Mutations at the interface of a minibinder and a Pseudomonas response regulator

The target was a Pseudomonas response regulator containing CheY-like receiver, AAA-type ATPase and DNA-binding domains, of which the sequence shown may be a single domain.

Target sequence: MVEHSQPPHVLVVEDEILLNTVLCEAFREEGFKVSGVNDANEALQLLKACSGKVDLLVTDVRMPGELDGLELGWFVAELWPAVPVLTVSGYTGDARRRPVGPFLAKPFAIESLMFNANRLMARGTDWRE

Starting minibinder: SRRRLRRFIREFFGIEDGDDDELDEEYEEALMRFFIRIIIRLVREGLISKKNARRLAKFFGEDFGDEFEREVERRIRRVQ

Structure prediction before any mutation:
């Protein structure tokens, strides 16, 4: 195995500043490159600029602005199928609206966040299965 | 702008750099049609709203041009 890779890049989409900071710090402590943004438009700007080259999208469902995290997750996963999506939410789920991938209910332990994140990234292109 | 779009297209399709080139119209057209198909499919499946599909069309219309936005609008109107 050739060890020349850059650290995995996690994109965190969360409108609450304190939680965004906590999530980003948690991923950075694990050695990831992290980008934190506060809404879907900022996330799309970043994804467009890097041609979708992120290793994980972590998004909250309900955010101010226009696209919510469920819509963002579906769009990103369909456009860049290799980008796994982890959805976090303070609600137990809207039965009519399904996330594109795994769902993590708030409140969650950072250990649970990392377990789900690492599992998704380890599955590669099969992350939705 | 045009340089960034060309890079985006090449990265999206996995095209190696190294040719002297203008932006490849065929690949740009293919990418536009792919975006439109995804947006419309997601609307049909109820996974994004028509309103937010229009917002996506406007957002990427800054790159692909007004024809992209018009085509997405035309197709959205036909979705039940």
């Amino acid at each position: 195995m050739v060890e020349h890779s850059q650290p995995p890049h996690v994109l965190v989409v969360e409108d609450e500043i304190l939680l965004n900071t906590v999530l980003c710090e948690a991923f950075r402590e694990e050695g990831f490159k992290v980008s934190g943004v506060n809404d879907a438009n900022e996330a799309l700007q970043l994804l467009k600029a890097c041609s979708g080259k992120v290793d994980l999208l972590v998004t909250d469902v309900r955010m101010p602005g226009e696209l919510d995290g469920l819509e963002l997750g579906w769009f990103v996963a369909e456009l860049w199928p290799a980008v796994p999506v982890l959805t976090v939410s303070g609600y137990t789920g809207d039965a009519r609206r399904r996330p594109v991938g795994p769902f993590l209910a708030k409140p969650f332990a950072i250990e649970s966040l990392m377990f789900n994140a690492n599992r998704l990234m380890a599955r590669g292109t099969d992350w939705r299965e | 702008s045009r340089r960034r779009l060309r890079r985006f297209i090449r990265e999206f399709f996995g095209i190696e750099d190294g040719d002297d080139d203008e932006l490849d119209e065929e690949y740009e057209e293919a990418l536009m049609r792919f975006f439109i198909r995804i947006i419309i499919r997601l609307v049909r499946e109820g996974l994004i709203s028509k309103k937010n599909a229009r917002r996506l069309a406007k957002f990427f219309g800054e790159d692909f041009g007004d024809e992209f936005e018009r085509e997405v609008e035309r197709r959205i109107r036909r979705v039940q």

All structures and binding effects described here were predicted by computation, and none is an experimental finding.

The first variant, p.Ile48Gln, was expected to be a far weaker binder than the starting design. Ile48, in a binder loop, had rested against the target's Glu71. With polar glutamine there, the complex could not be modelled reliably, so no new contacts were available to explain the loss.

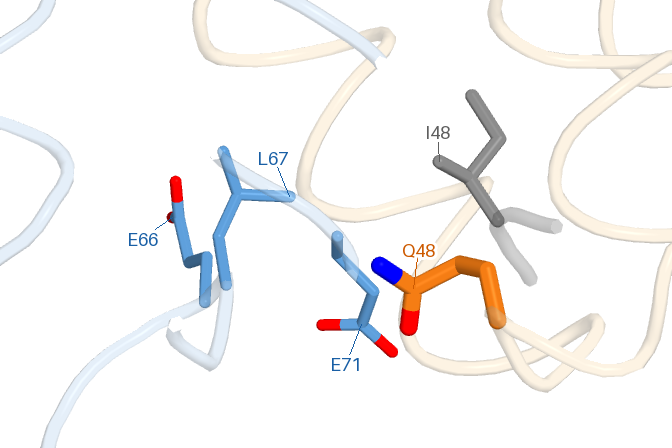
The p.Ile48Gln site, with the old side chain in gray, the new one in orange, and target residues Glu66, Leu67 and Glu71 in blue. Dashes in these pictures mark polar contacts in a single prediction; a bond that most other predictions lack is treated as absent in the text.

The double mutation p.Phe34Pro/p.Glu62Lys came out far behind the start in the prediction. Phe34, in binder helix 2, had touched target Leu79, and proline lost that contact. Position 62, in helix 3, had no lasting contact with either side chain. Proline may also have distorted its helix, but the two mutations were not tested separately.

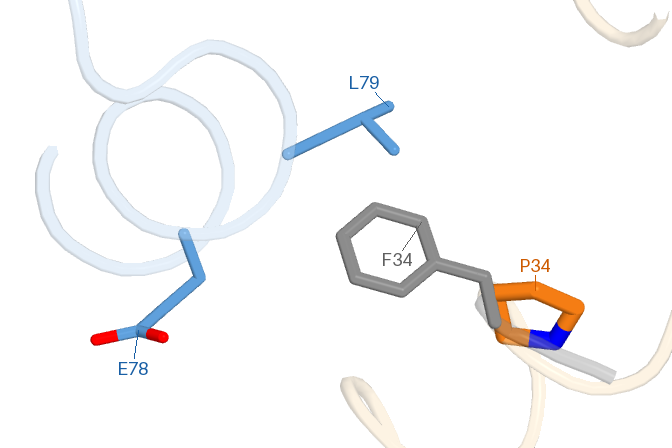
The p.Phe34Pro site with target Glu78 and Leu79.

The calculation disfavored p.Phe12Ile. In binder helix 1, phenylalanine had lain against target Leu79, which the shorter isoleucine only grazed. A new salt bridge between binder Glu11 and target Lys53 apparently did not make up for the lost packing.

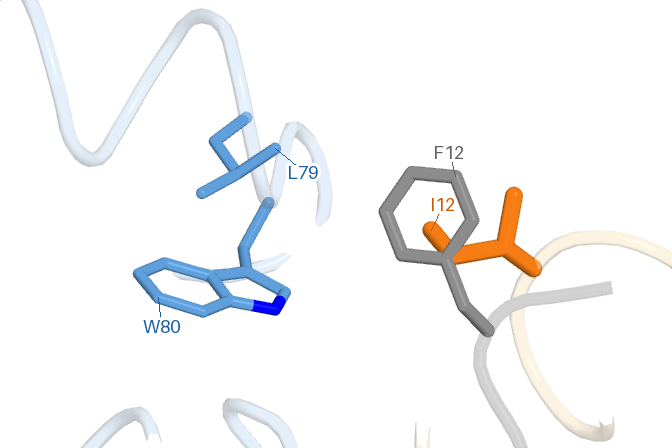
The p.Phe12Ile site with target Leu79 and Trp80.

Variant p.Phe35Ala/p.Asn52Val underperformed badly in silico. Alanine in binder helix 2 gave up the contact with target Leu79. Valine in helix 3 still touched target Leu67 and Glu71 but could not form asparagine's hydrogen bond to Glu71. Either loss, or both, could have been responsible.

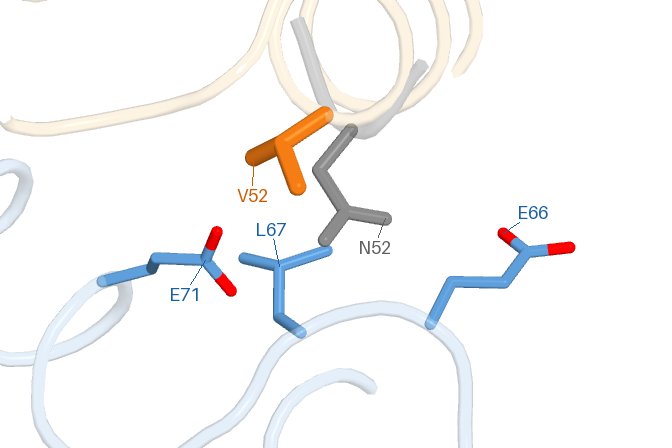
The p.Asn52Val site with target Glu66, Leu67 and Glu71.

The single mutation p.Phe35Tyr was inferior to the start by the score. Both rings met target Leu79, so the contacts did not explain the difference. Possibly the added hydroxyl was poorly suited to these nonpolar surroundings.

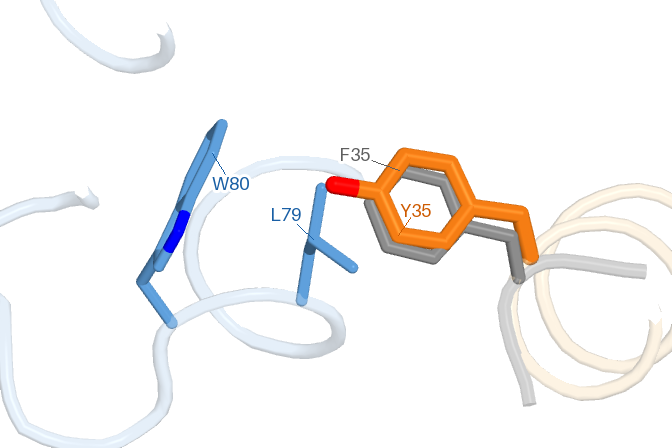
The p.Phe35Tyr site with target Leu79 and Trp80.

With p.Arg55Trp, the design was expected to be a stronger binder, and it became the current lead. Arginine, in binder helix 3, had contacted only Glu66 of the target. Tryptophan kept that contact, added a hydrogen bond to it, and reached target Asn41, Leu44 and Leu67. Binder Asn52 also came against Glu66. The broad indole ring probably helped by covering the leucines while still offering a hydrogen bond donor.

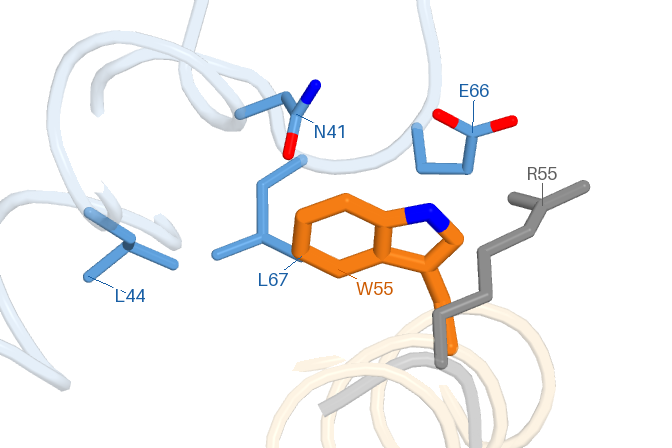
The p.Arg55Trp site with target Asn41, Leu44, Glu66 and Leu67.

Made on the Trp55 design, p.Leu42Tyr was strongly disfavored by the calculation. Leucine, in binder helix 2, had fitted against target Trp74, Phe75 and Glu78. The variant gave no trustworthy binding arrangement, perhaps because tyrosine was too bulky for that space.

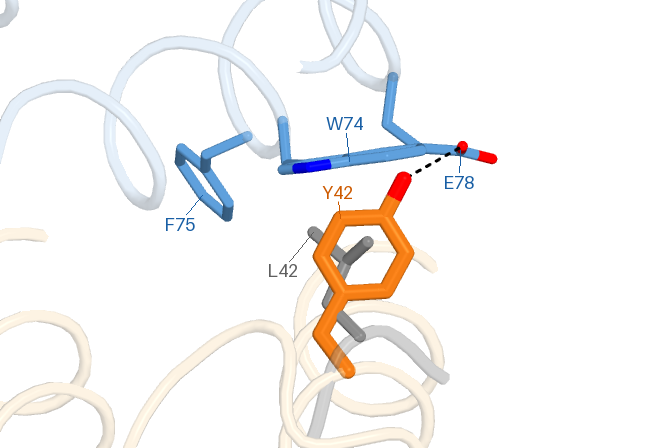
The p.Leu42Tyr site with target Trp74, Phe75 and Glu78.

Variant p.Phe13Ala came out level with the current lead in the prediction and was not kept. Neither side chain at this helix 1 position engaged the target consistently. Binder Phe8 lost its packing with target Ser51 and Trp80, as did binder Glu11 with Ser51, at no evident cost.

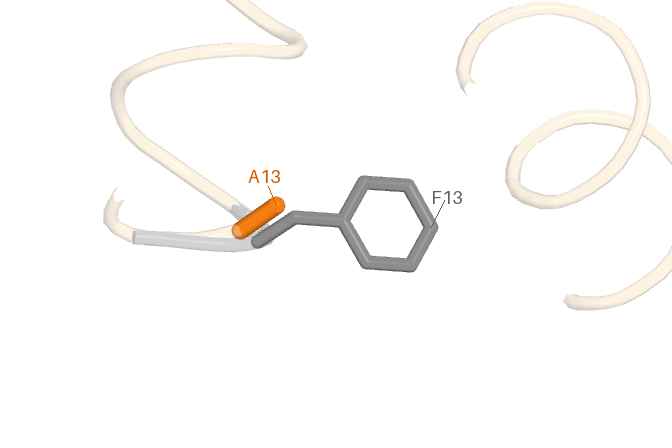
The p.Phe13Ala site, with no target residue near enough to be drawn.

The pair p.Glu11Asp/p.Phe35Leu outperformed the current lead in silico, and both mutations were carried forward with Trp55. Aspartate in binder helix 1 preserved the hydrogen bond to target Ser51. Leucine in helix 2 touched target Phe75 and Leu79, as phenylalanine had in the Trp55 design. Elsewhere, binder Phe12 lost contact with target Trp80, and binder Ile39 with target Phe75. These contacts did not account for the gain, and neither mutation could be credited alone.

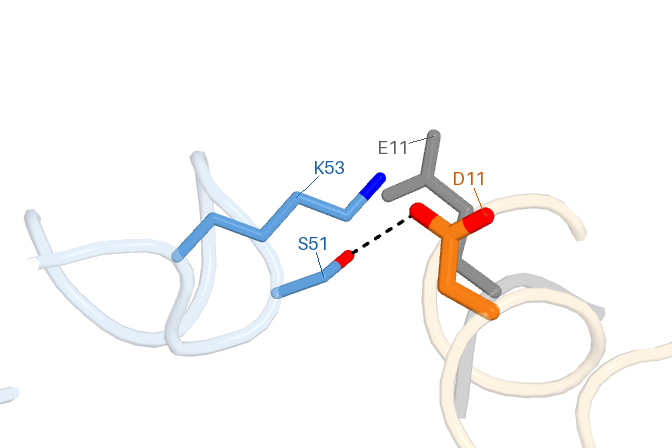
The p.Glu11Asp site with target Ser51 and Lys53.

By the score, p.Leu35Met/p.Leu56Ile was about equal to the current lead, which stayed in place. Methionine retained target Leu79 but not Phe75, while isoleucine, in binder helix 3, kept leucine's contacts with target Leu67 and Phe75. These exchanges among similarly sized nonpolar residues seemed tolerable, at least together.

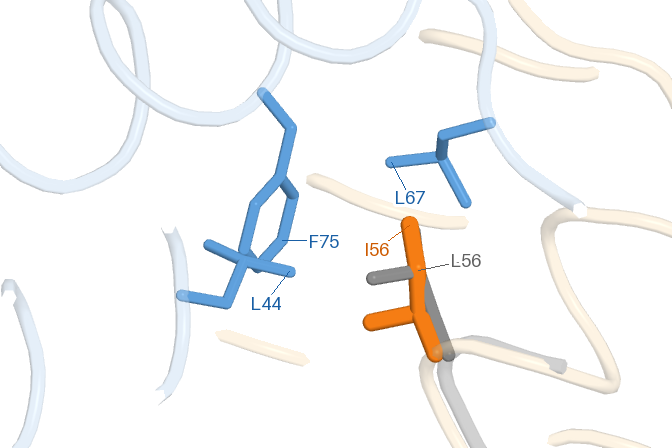
The p.Leu56Ile site with target Leu44, Leu67 and Phe75.

The prediction put p.Phe60Tyr far behind. Phenylalanine, in binder helix 3, had contacted target Lys48 and Phe75. Tyrosine held only Phe75, and binder Phe8 also lost touch with Lys48. The hydroxyl may have been costly to bury or may have displaced its neighbors.

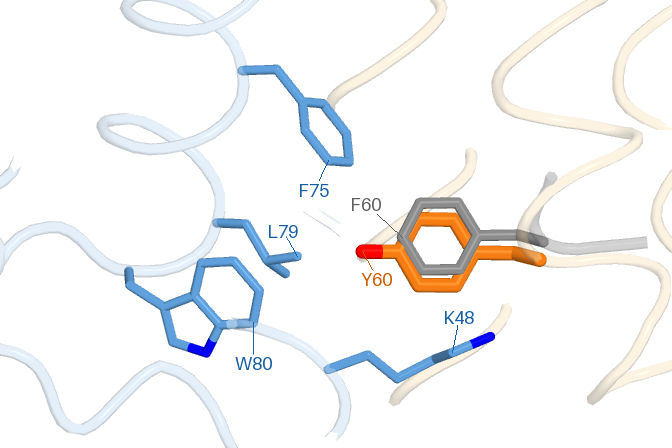
The p.Phe60Tyr site with target Lys48, Phe75, Leu79 and Trp80.

Variant p.Asp11Arg/p.Ile76Ala was expected to be a much weaker binder. Arginine's link to target Ser51 was reduced to a backbone hydrogen bond. Binder Phe8 came away from target Ser51 and Trp80, and binder Phe34 from target Leu79. Position 76, in binder helix 4, had no persistent target contact before or after, although alanine there might have loosened the binder's own fold. The share of each mutation remained unknown.

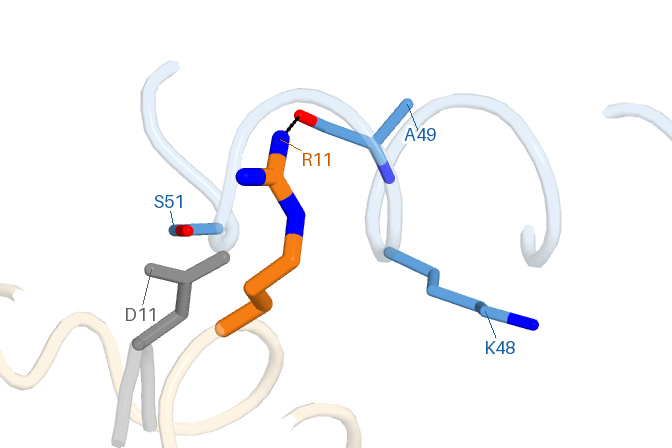
The p.Asp11Arg site with target Lys48, Ala49 and Ser51, the old binder overlaid on the new pose.

In silico, p.Phe12Leu underperformed the current lead. Leucine only brushed target Leu79 and Trp80, whereas phenylalanine had sat against Leu79. Together with the isoleucine result, this suggested that the position needed the reach of the aromatic ring as well as its hydrophobicity.

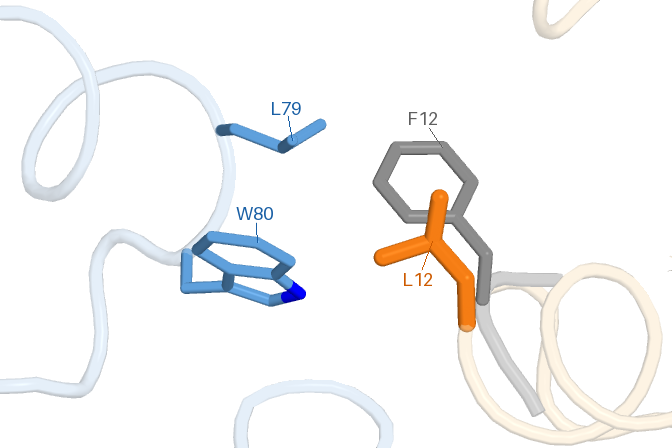
The p.Phe12Leu site with target Leu79 and Trp80.

Mutation p.Leu56Tyr was far inferior by the score. Leucine had nestled against target Leu67 and Phe75, and the variant could not be placed on the target with any certainty. Since isoleucine had been tolerated here, tyrosine's size or polarity was a plausible cause.

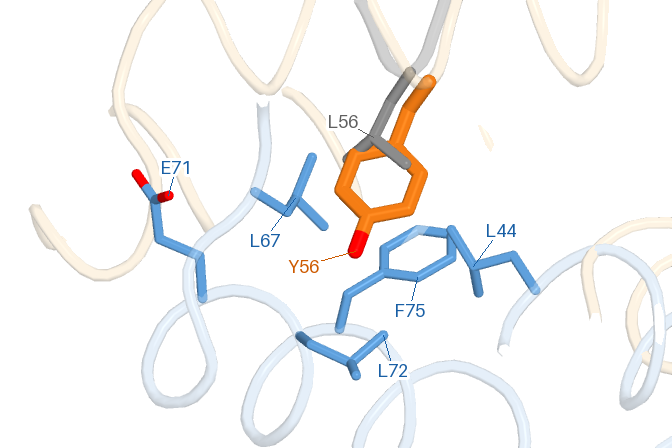
The p.Leu56Tyr variant overlaid on the earlier design's pose, with target Leu44, Leu67, Glu71, Leu72 and Phe75.

The calculation neither favored nor disfavored p.Ile38Leu, and it was not adopted. Both isomers, in binder helix 2, contacted target Phe75, Glu78 and Leu79. Binder Leu35 lost target Phe75, and binder Leu42 lost target Trp74 and Glu78, so a lost contact did not always bring a predicted penalty.

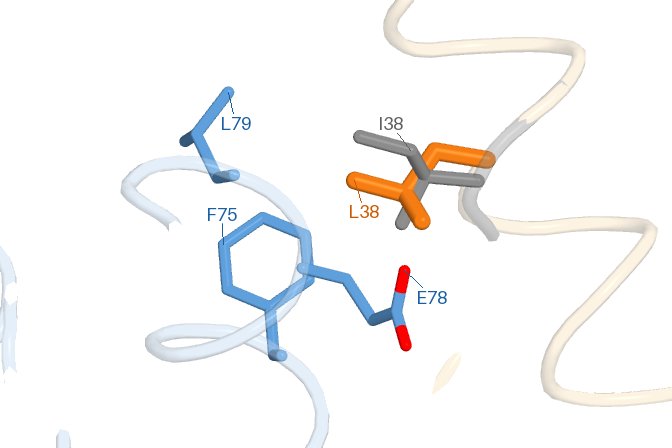
The p.Ile38Leu site with target Phe75, Glu78 and Leu79.

Variant p.Gly14Asp/p.Ile48Val performed about the same as the current lead in silico and did not replace it. Binder loop position 14 had no stable target contact in either form. Valine preserved the contact with target Glu71, which suggested that a branched nonpolar residue suited position 48 better than glutamine had.

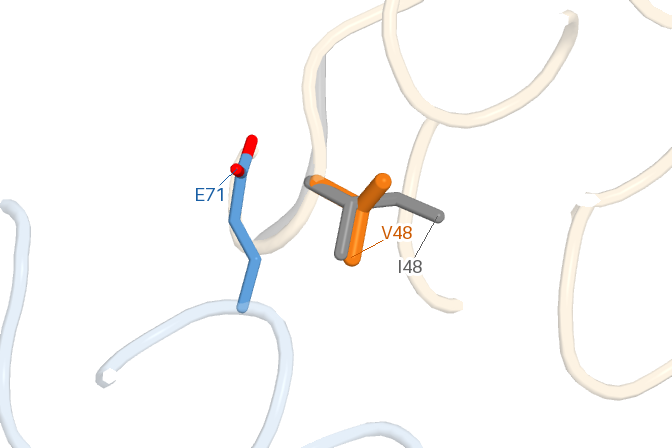
The p.Ile48Val site with target Glu71.

The best design overall was p.Glu11Asp/p.Phe35Leu/p.Arg55Trp. It came out far ahead of the start in the prediction, with a confidently modelled interface.

Final minibinder: SRRRLRRFIRDFFGIEDGDDDELDEEYEEALMRFLIRIIIRLVREGLISKKNARWLAKFFGEDFGDEFEREVERRIRRVQ

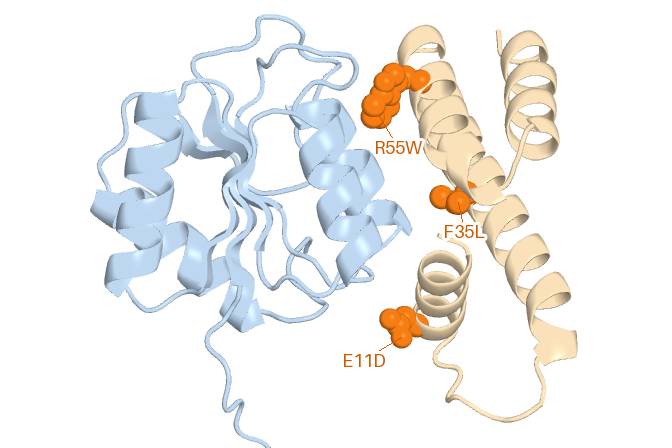
The whole final complex, with the target in pale blue, the binder in pale orange, and side chains that differ from the start as orange spheres.

The predictions favored a binder that covered the target's Leu67, Trp74, Phe75 and Leu79 with closely fitting nonpolar side chains. On the binder, this meant phenylalanine at 12 and 60, leucine at 42, and medium-sized nonpolar residues at 35, 38 and 56, with Phe34 also meeting Leu79. The one gain traced to a single mutation came from tryptophan at 55, which extended over target Asn41, Leu44 and Leu67. Its hydrogen bond to Glu66 was absent from the final model, so packing was the likelier benefit.

Polar contacts surrounded this core in the favored design. Binder Asp11 bonded to target Ser51, binder Ser49 and Asn52 bonded to target Glu71, and binder Arg41 and Asp63 formed salt bridges with target Glu78 and Lys48, respectively, although none of these was tested in isolation. Binder position 48 accepted isoleucine or valine. The changes to avoid, according to the calculation, were tyrosine at 35, 42, 56 or 60, leucine or isoleucine at 12, and glutamine at 48. Proline at 34, alanine at 35, valine at 52 and arginine at 11 were also suspect, but each appeared only alongside another mutation.